Biochemist: The target is large ribosomal subunit protein bL12 from Haemophilus ducreyi: MSLTNEQIIEAIASKSVSEIVELITAMEEKFGVSAAAAVAAAPAAAAAEEKTEFDVVLANAGANKVAVIKAVRGATGLGLKEAKDLVESAPATLKEGISKPEAEALKKELEDAGAQVEIK

The starting minibinder is: SPEYEARDEELLERALNAKDYYDEWKASGGKDEVVRERLRRAVELIEEMGDIPDPSVRKNVRAFKRALQ

The two are predicted to dock like this:
Amino acid sequence: MSLTNEQIIEAIASKSVSEIVELITAMEEKFGVSAAAAVAAAPAAAAAEEKTEFDVVLANAGANKVAVIKAVRGATGLGLKEAKDLVESAPATLKEGISKPEAEALKKELEDAGAQVEIK
Amino acid sequence: SPEYEARDEELLERALNAKDYYDEWKASGGKDEVVRERLRRAVELIEEMGDIPDPSVRKNVRAFKRALQ
């Protein structure tokens, strides 16, 4: 007579946070080890990897191509023809490997011009 | 055709120049008369080219002209 893994998983899933803390405490006492440190370390290590560089993609130029081309020239430093060609070839990457605040600022500027923009 | 493409690019360049003055005029709160005069002249240069086939350029020119009224 043993509980299946599914039965154990369902029982744990039905418990509140407080009940899980009590279970961990009991396990620590019974087994003489810190289960909370091992569980916290593994998920935190996996989740701690944060993206620090972002790409800004022009998904669609929208109806106001003039305003979008102006914004793209300012962001990329391209000449008129190159910026026009880039905007007309959307979806197109505008910037690569920039910080999140920079990516969000550029996205906002382009959306204010009427474009559809994605950060990846 | 190459002739329409060159004309379209010139219209776009003039529209972008006017857009710069328009944005500067708006940033001044409508108070920089030198910038307003530059915007007026930039719009005249666009209109000297005649018909404007690009809808985005036409829309922007209308906005520039409303700002000048």

Structural biologist: Nothing here comes from an assay; every structure and every effect on binding is a model's prediction.

Biochemist: How does L12->E, in the binder's first helix, alter the predicted interaction with the target?

Structural biologist: It diminishes it. A hydrophobic side chain becomes an acidic one, but neither version has a reliable placement on the target, so contacts cannot explain the drop. The starting design remains the running best.

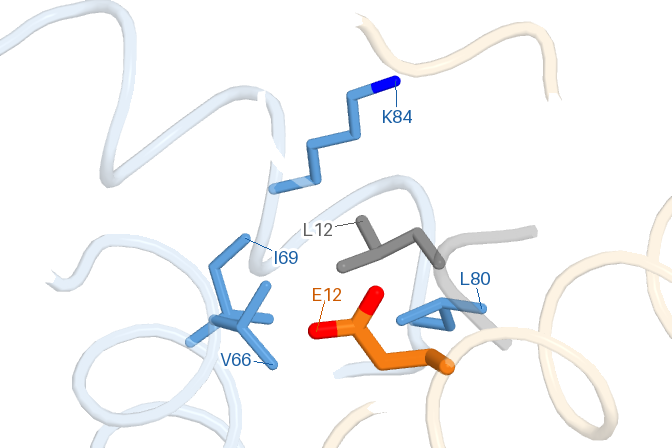
L12->E near target V66, I69, L80 and K84, with the old side chain gray, the new one orange and target residues blue. Only one of the repeated predictions is pictured each time, with dashes for its possible hydrogen bonds; the description keeps to bonds found in a majority of the models.

Biochemist: Would A15->R/K19->A, in the same helix, be a gain or a loss for binding?

Structural biologist: A predicted loss, so both are dropped. The pair moves a positive charge one turn along the helix. The docking stays uncertain, and I cannot say which replacement does the harm.

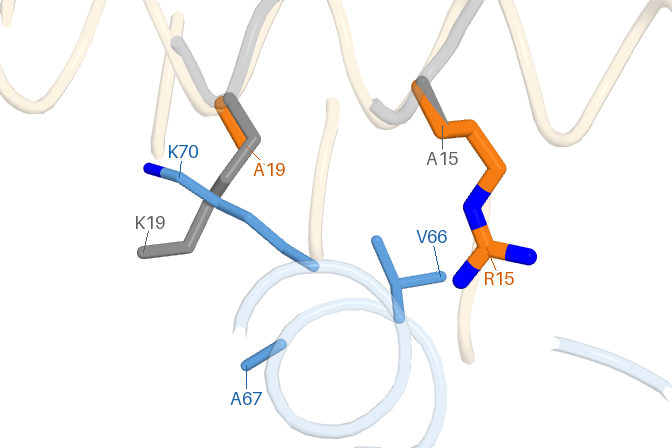
A15->R/K19->A, shown with target V66, A67 and K70.

Biochemist: Is D20->Q expected to enhance or reduce affinity?

Structural biologist: It is expected to reduce it, so D20 stays. This first-helix position trades a negative charge for a neutral amide. With no trustworthy complex before or after, I cannot point to a lost contact.

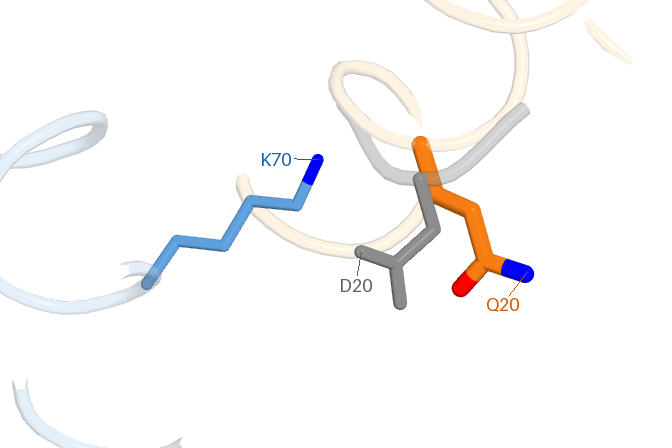
D20->Q, shown with target K70.

Biochemist: In the third helix, does K59->L make the binder hold the target more tightly than the running best does?

Structural biologist: Yes, far more tightly in the prediction. A well-defined complex now emerges, with binder L59 resting against N64 in a target loop. The next target residue is K65, and K70 is on the same face. I infer that removing a positive charge eases the approach to this basic surface, while leucine offers a compact side chain for packing. This design becomes the running best.

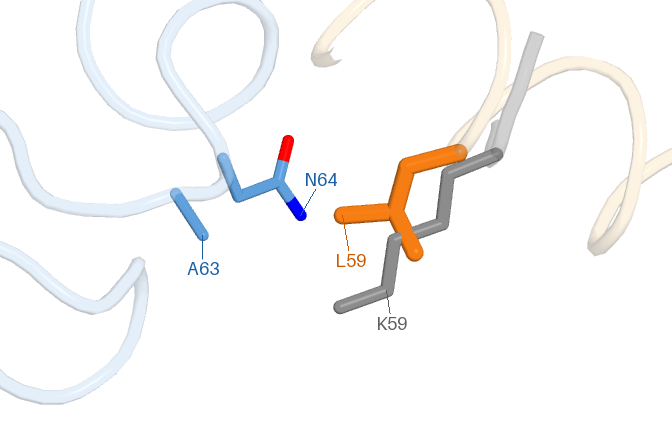
K59->L, shown with target A63 and N64.

Biochemist: Does D23->Q/L59->H retain less affinity than the running best?

Structural biologist: Yes, far less is predicted. Binder D23, in the first helix, forms a salt bridge with target K70, and L59 lies against target N64. Glutamine lacks the charge, histidine is more polar than leucine, and the complex loses its definition. Either could be responsible, and neither is kept.

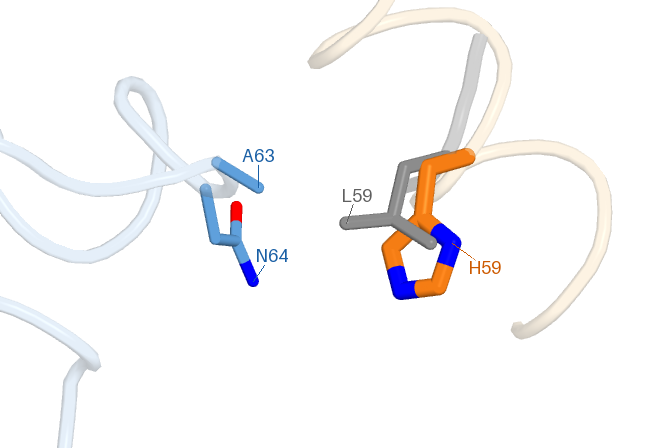
L59->H, one of the paired replacements, shown with target A63 and N64.

Biochemist: What does A63->R, in the binder's third helix, do to the interaction?

Structural biologist: The modelled interaction is greatly diminished. Binder A63 has no persistent contact with the target, yet with arginine there the binder no longer docks convincingly. Lost contacts don't explain that, though added bulk and positive charge near a basic surface might. Alanine stays.

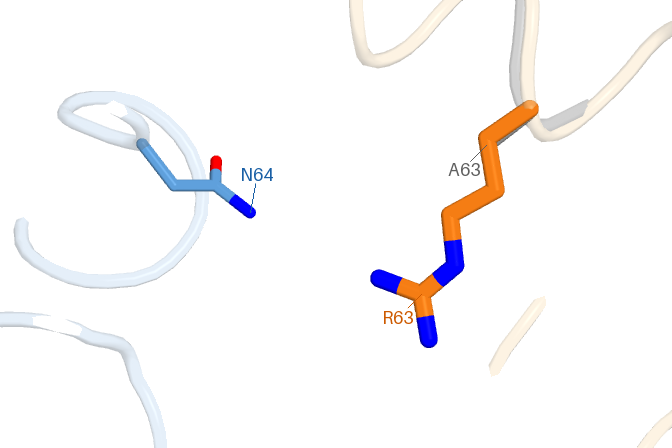
A63->R laid onto the earlier design's pose, shown with target N64.

Biochemist: Would A15->L be a gain or a loss?

Structural biologist: A large predicted loss. The methyl group of binder A15 sits against target V66, and with leucine no dependable arrangement is found. The helix may lie too close to that valine to admit a larger side chain, even a hydrophobic one. We keep A15.

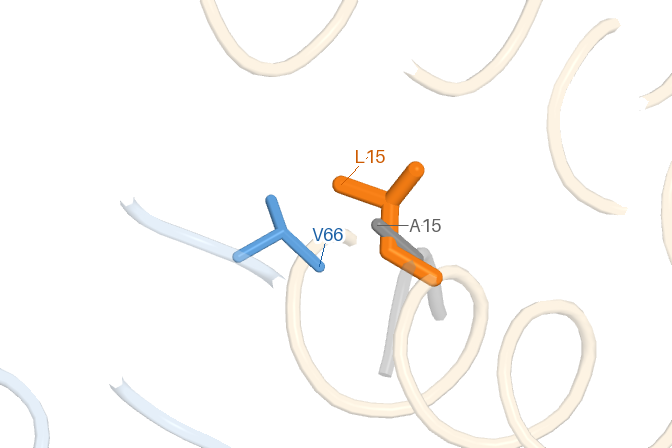
A15->L, shown with target V66.

Biochemist: Next door is L16->Y. Should that enhance or reduce affinity?

Structural biologist: It is expected to reduce it sharply. Binder L16 nestles among target V66, I69 and K70, a helical surface to which even the lysine can contribute a hydrocarbon stretch. Tyrosine leaves the placement uncertain, probably because its rigid ring and polar tip fit poorly there. Leucine is retained.

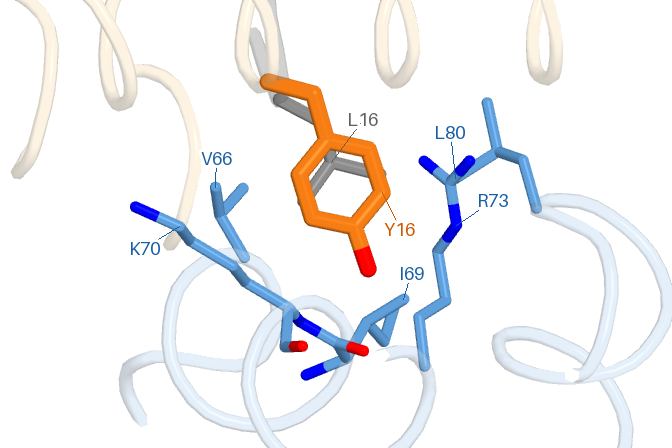
L16->Y, shown with target V66, I69, K70, R73 and L80.

Biochemist: Does D54->W, in the loop before the binder's third helix, give tighter binding than the running best?

Structural biologist: No, the computed binding is much weaker. Binder D54 makes a salt bridge with target K65. Tryptophan cannot supply that charge and adds considerable bulk, and the binder's position becomes unclear. The ion pair may help anchor the loop. D54 stays.

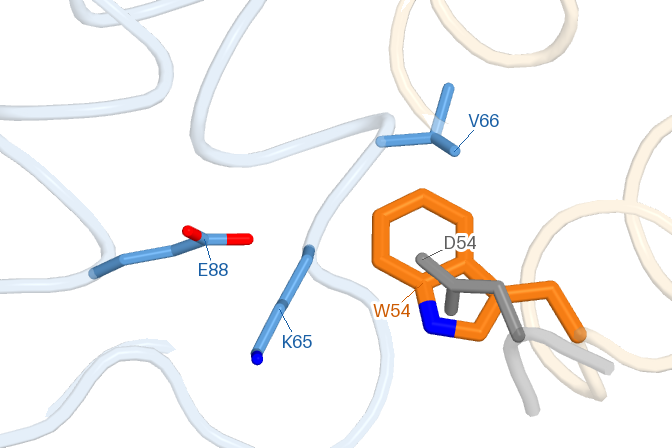
D54->W, shown with target K65, V66 and E88.

Biochemist: Does A15->M retain less affinity than the running best?

Structural biologist: Yes, much less by prediction, so it is set aside. Methionine touches target V66 as alanine does, and binder K19 even picks up a contact with target K70, so the contacts alone don't account for the loss. Together with the leucine result, it suggests that position 15 needs to be small.

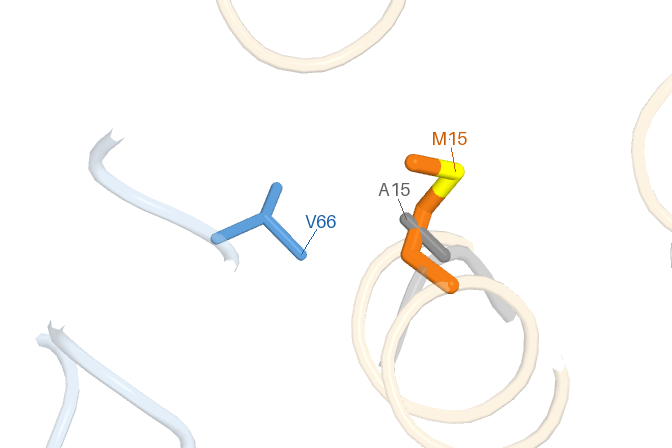
A15->M, shown with target V66.

Biochemist: How does K19->L alter the interaction?

Structural biologist: The predicted interaction is greatly enhanced. Binder K19 rests against target A67, whereas leucine spans V66, A67 and K70. It probably covers more of the hydrophobic patch while removing a positive charge beside the target's lysine. The new running best carries K19->L/K59->L.

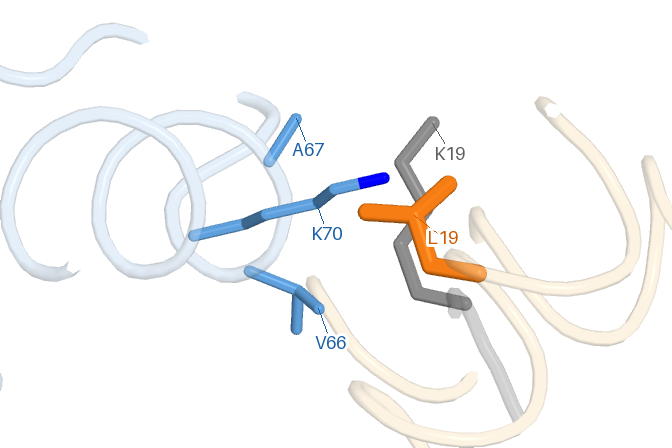
K19->L, shown with target V66, A67 and K70.

Biochemist: Would S56->Y, at the start of the third helix, be a gain or a loss?

Structural biologist: A large loss in the model. Binder S56 hydrogen-bonds to the backbone of target K65 and V66 and sits snugly against K65. With tyrosine, the binder docks differently and the ring lies on target G79. Presumably a small hydroxyl side chain can approach that backbone where a long aromatic one cannot. Serine stays.

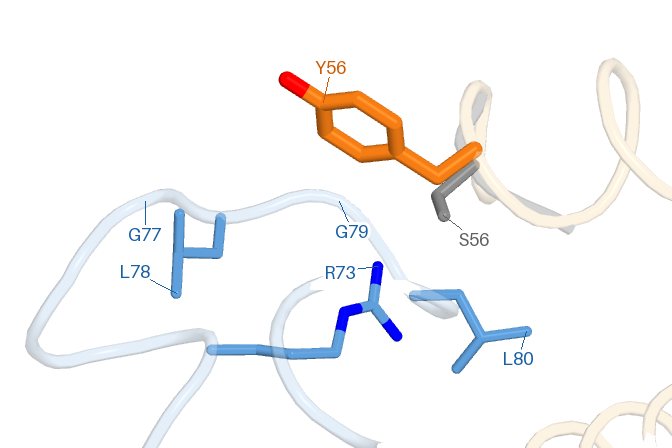
S56->Y with the old binder laid onto the new pose, shown with target R73, G77, L78, G79 and L80.

Biochemist: Is D23->S/S56->G expected to enhance or reduce affinity?

Structural biologist: It is expected to reduce it greatly. The pair removes both the carboxylate that meets target K70 and the hydroxyl by the backbone of target K65 and V66, and no convincing complex remains. Glycine may also loosen the helix. I cannot divide the blame, and both replacements are discarded.

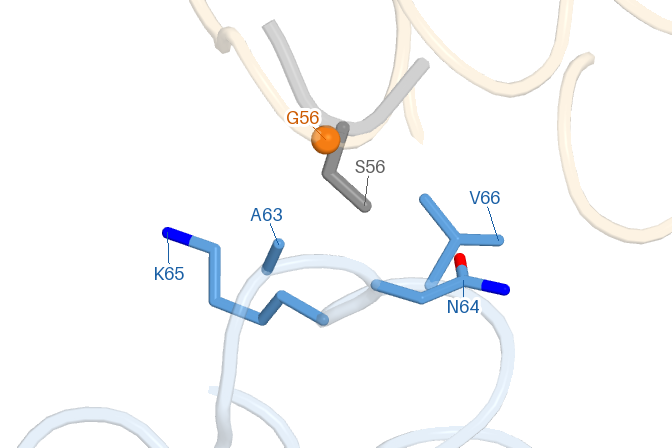
S56->G, one of the paired replacements, shown with target A63, N64, K65 and V66.

Biochemist: Does E13->K/L16->M, in the first helix, bind more tightly than the running best?

Structural biologist: No, less tightly as modelled. Binder E13 leans on target L80, which lysine only grazes. At position 16, methionine keeps target I69 and K70 and reaches R73 and L80, but gives up V66. The shifted packing or the charge reversal near a basic surface could be the cost. Neither replacement carries forward.

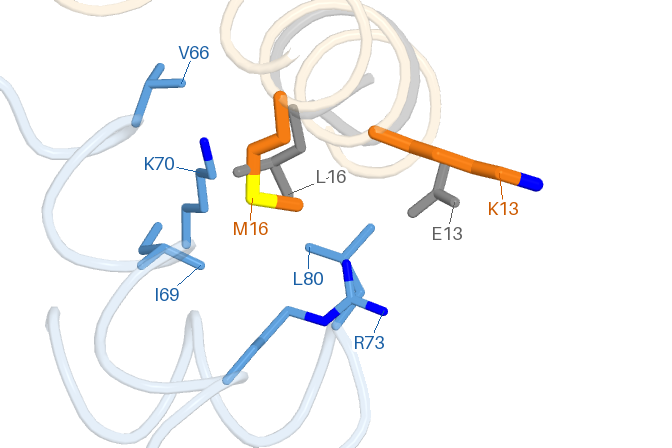
E13->K/L16->M, shown with target V66, I69, K70, R73 and L80.

Biochemist: Does D23->N retain less affinity than the running best?

Structural biologist: Yes, it is predicted to retain less. Asparagine is about the size of aspartate but neutral, and the salt bridge with target K70 fades to a glancing contact. Binder L16 also loses touch with target I69. Because this replacement comes alone, it suggests that the charge itself matters, in keeping with the paired designs that remove it. D23 is kept.

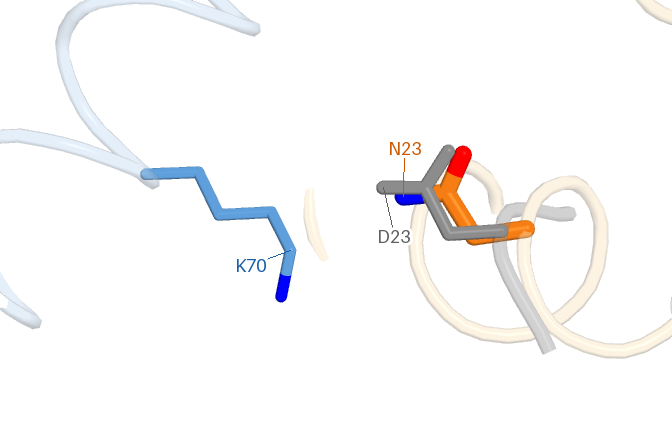
D23->N, shown with target K70.

Biochemist: How does E5->F, near the start of the first helix, alter the interaction?

Structural biologist: It leaves the predicted interaction essentially unaltered. Neither glutamate nor phenylalanine engages the target consistently, so the ring apparently has nothing to cover. The running best is unchanged.

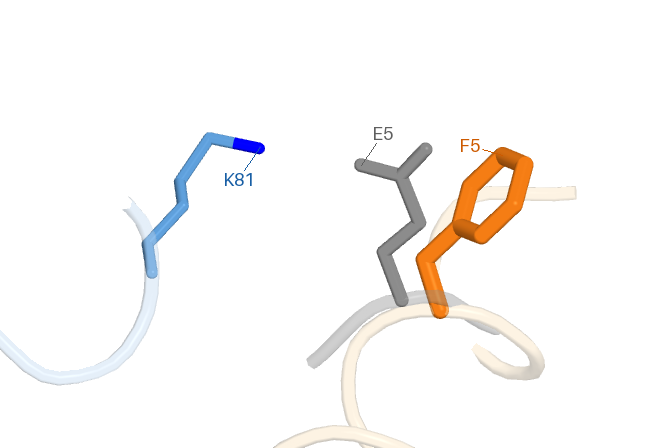
E5->F, shown with target K81.

Biochemist: One turn further along, would D8->E/E9->F be a gain or a loss?

Structural biologist: A predicted gain. Binder E9 only brushes target L80 and K81, while phenylalanine settles against both. Binder D8 has no lasting contact, and the longer glutamate comes near target E88, a potentially repulsive pairing. The ring on the leucine and the lysine's hydrocarbon stem is the likelier source of the gain, but no design separates the replacements. Both join the running best.

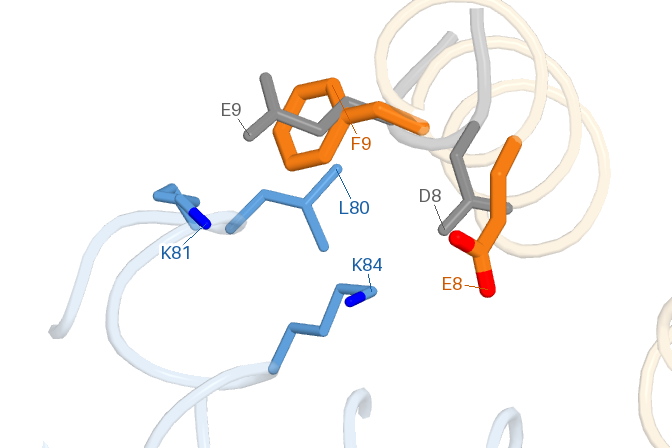
D8->E/E9->F, shown with target L80, K81 and K84.

Biochemist: Is L59->Y expected to enhance or reduce affinity?

Structural biologist: It is expected to reduce it, so leucine stays. Both side chains lie against target N64, and the contacts give no clear reason for the difference. Considering lysine and histidine too, the latter only as part of a pair, I infer that this spot prefers a moderately sized, nonpolar side chain.

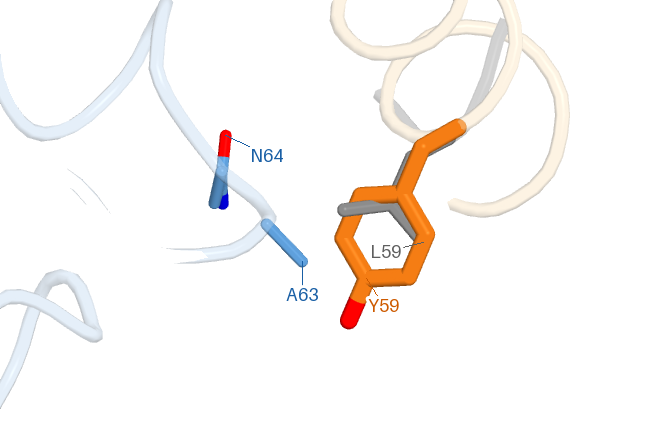
L59->Y, shown with target A63 and N64.

Biochemist: Does L19->Q bind more tightly than the running best?

Structural biologist: No, far less tightly according to the prediction. Binder L19 covers target V66, A67 and K70, and with glutamine the binder has no settled position. Glutamine is neutral but polar, which suggests that leucine's advantage over lysine involves hydrophobic packing as well as charge removal. L19 is retained.

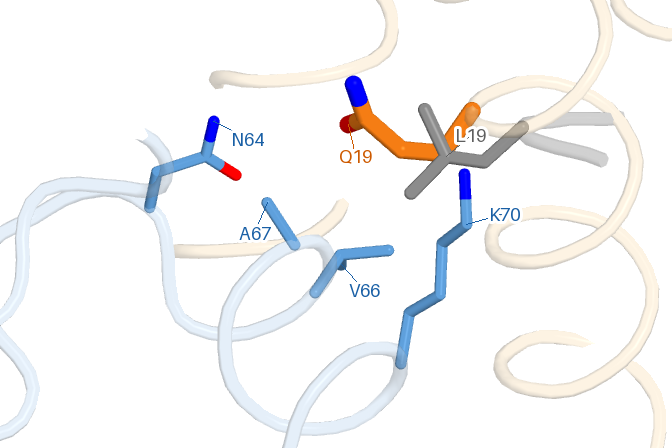
L19->Q, shown with target N64, V66, A67 and K70.

Biochemist: Which design is best overall?

Structural biologist: The one carrying D8->E/E9->F/K19->L/K59->L. It has a confidently modelled interface and is predicted to bind far better than the starting design.

Its sequence is: SPEYEAREFELLERALNALDYYDEWKASGGKDEVVRERLRRAVELIEEMGDIPDPSVRLNVRAFKRALQ

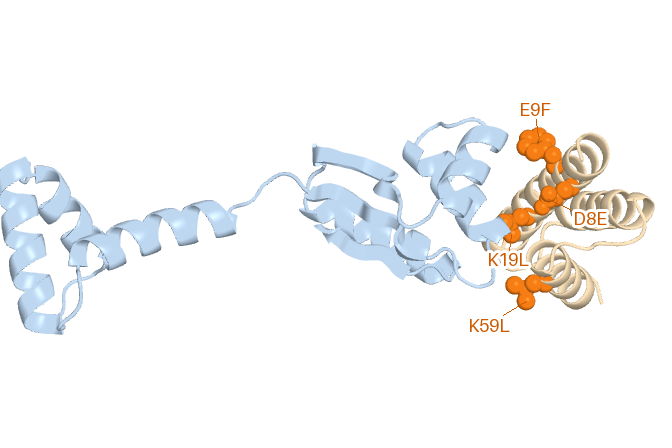
The whole final complex, with the target pale blue, the binder pale orange and the side chains that differ from the start as orange spheres.

Biochemist: So what does this target want from a binder?

Structural biologist: The predictions favor a hydrophobic stripe on the binder's first helix, laid across target V66, A67, I69 and L80 and the neighboring lysines. Binder L16 and L19 cover the area around target V66 and K70, while L12 reaches from V66 and I69 to L80 and K84. Binder F9 covers target L80 and K81, and E13 also leans on L80, though the benefit of F9 is seen only together with E8. Binder position 15, against target V66, does best as a small alanine.

Around that stripe, the predictions favor acidic side chains facing the target's lysines: binder D20 and D23 for K70, and D54 for K65. The third helix supplies a small hydrogen-bonding S56 for the backbone of target K65 and V66, a nonpolar L59 against N64, and N60, which hydrogen-bonds to N64 and touches V66 but is never varied.

The predictions argue against neutralizing those aspartates, putting positive charge at binder positions 19, 59 or 63, or making 12 or 19 polar. They also disfavor extra bulk at 15, 16, 56 and 59. Added hydrophobicity appears to pay only where the side chain both reaches the target and fits.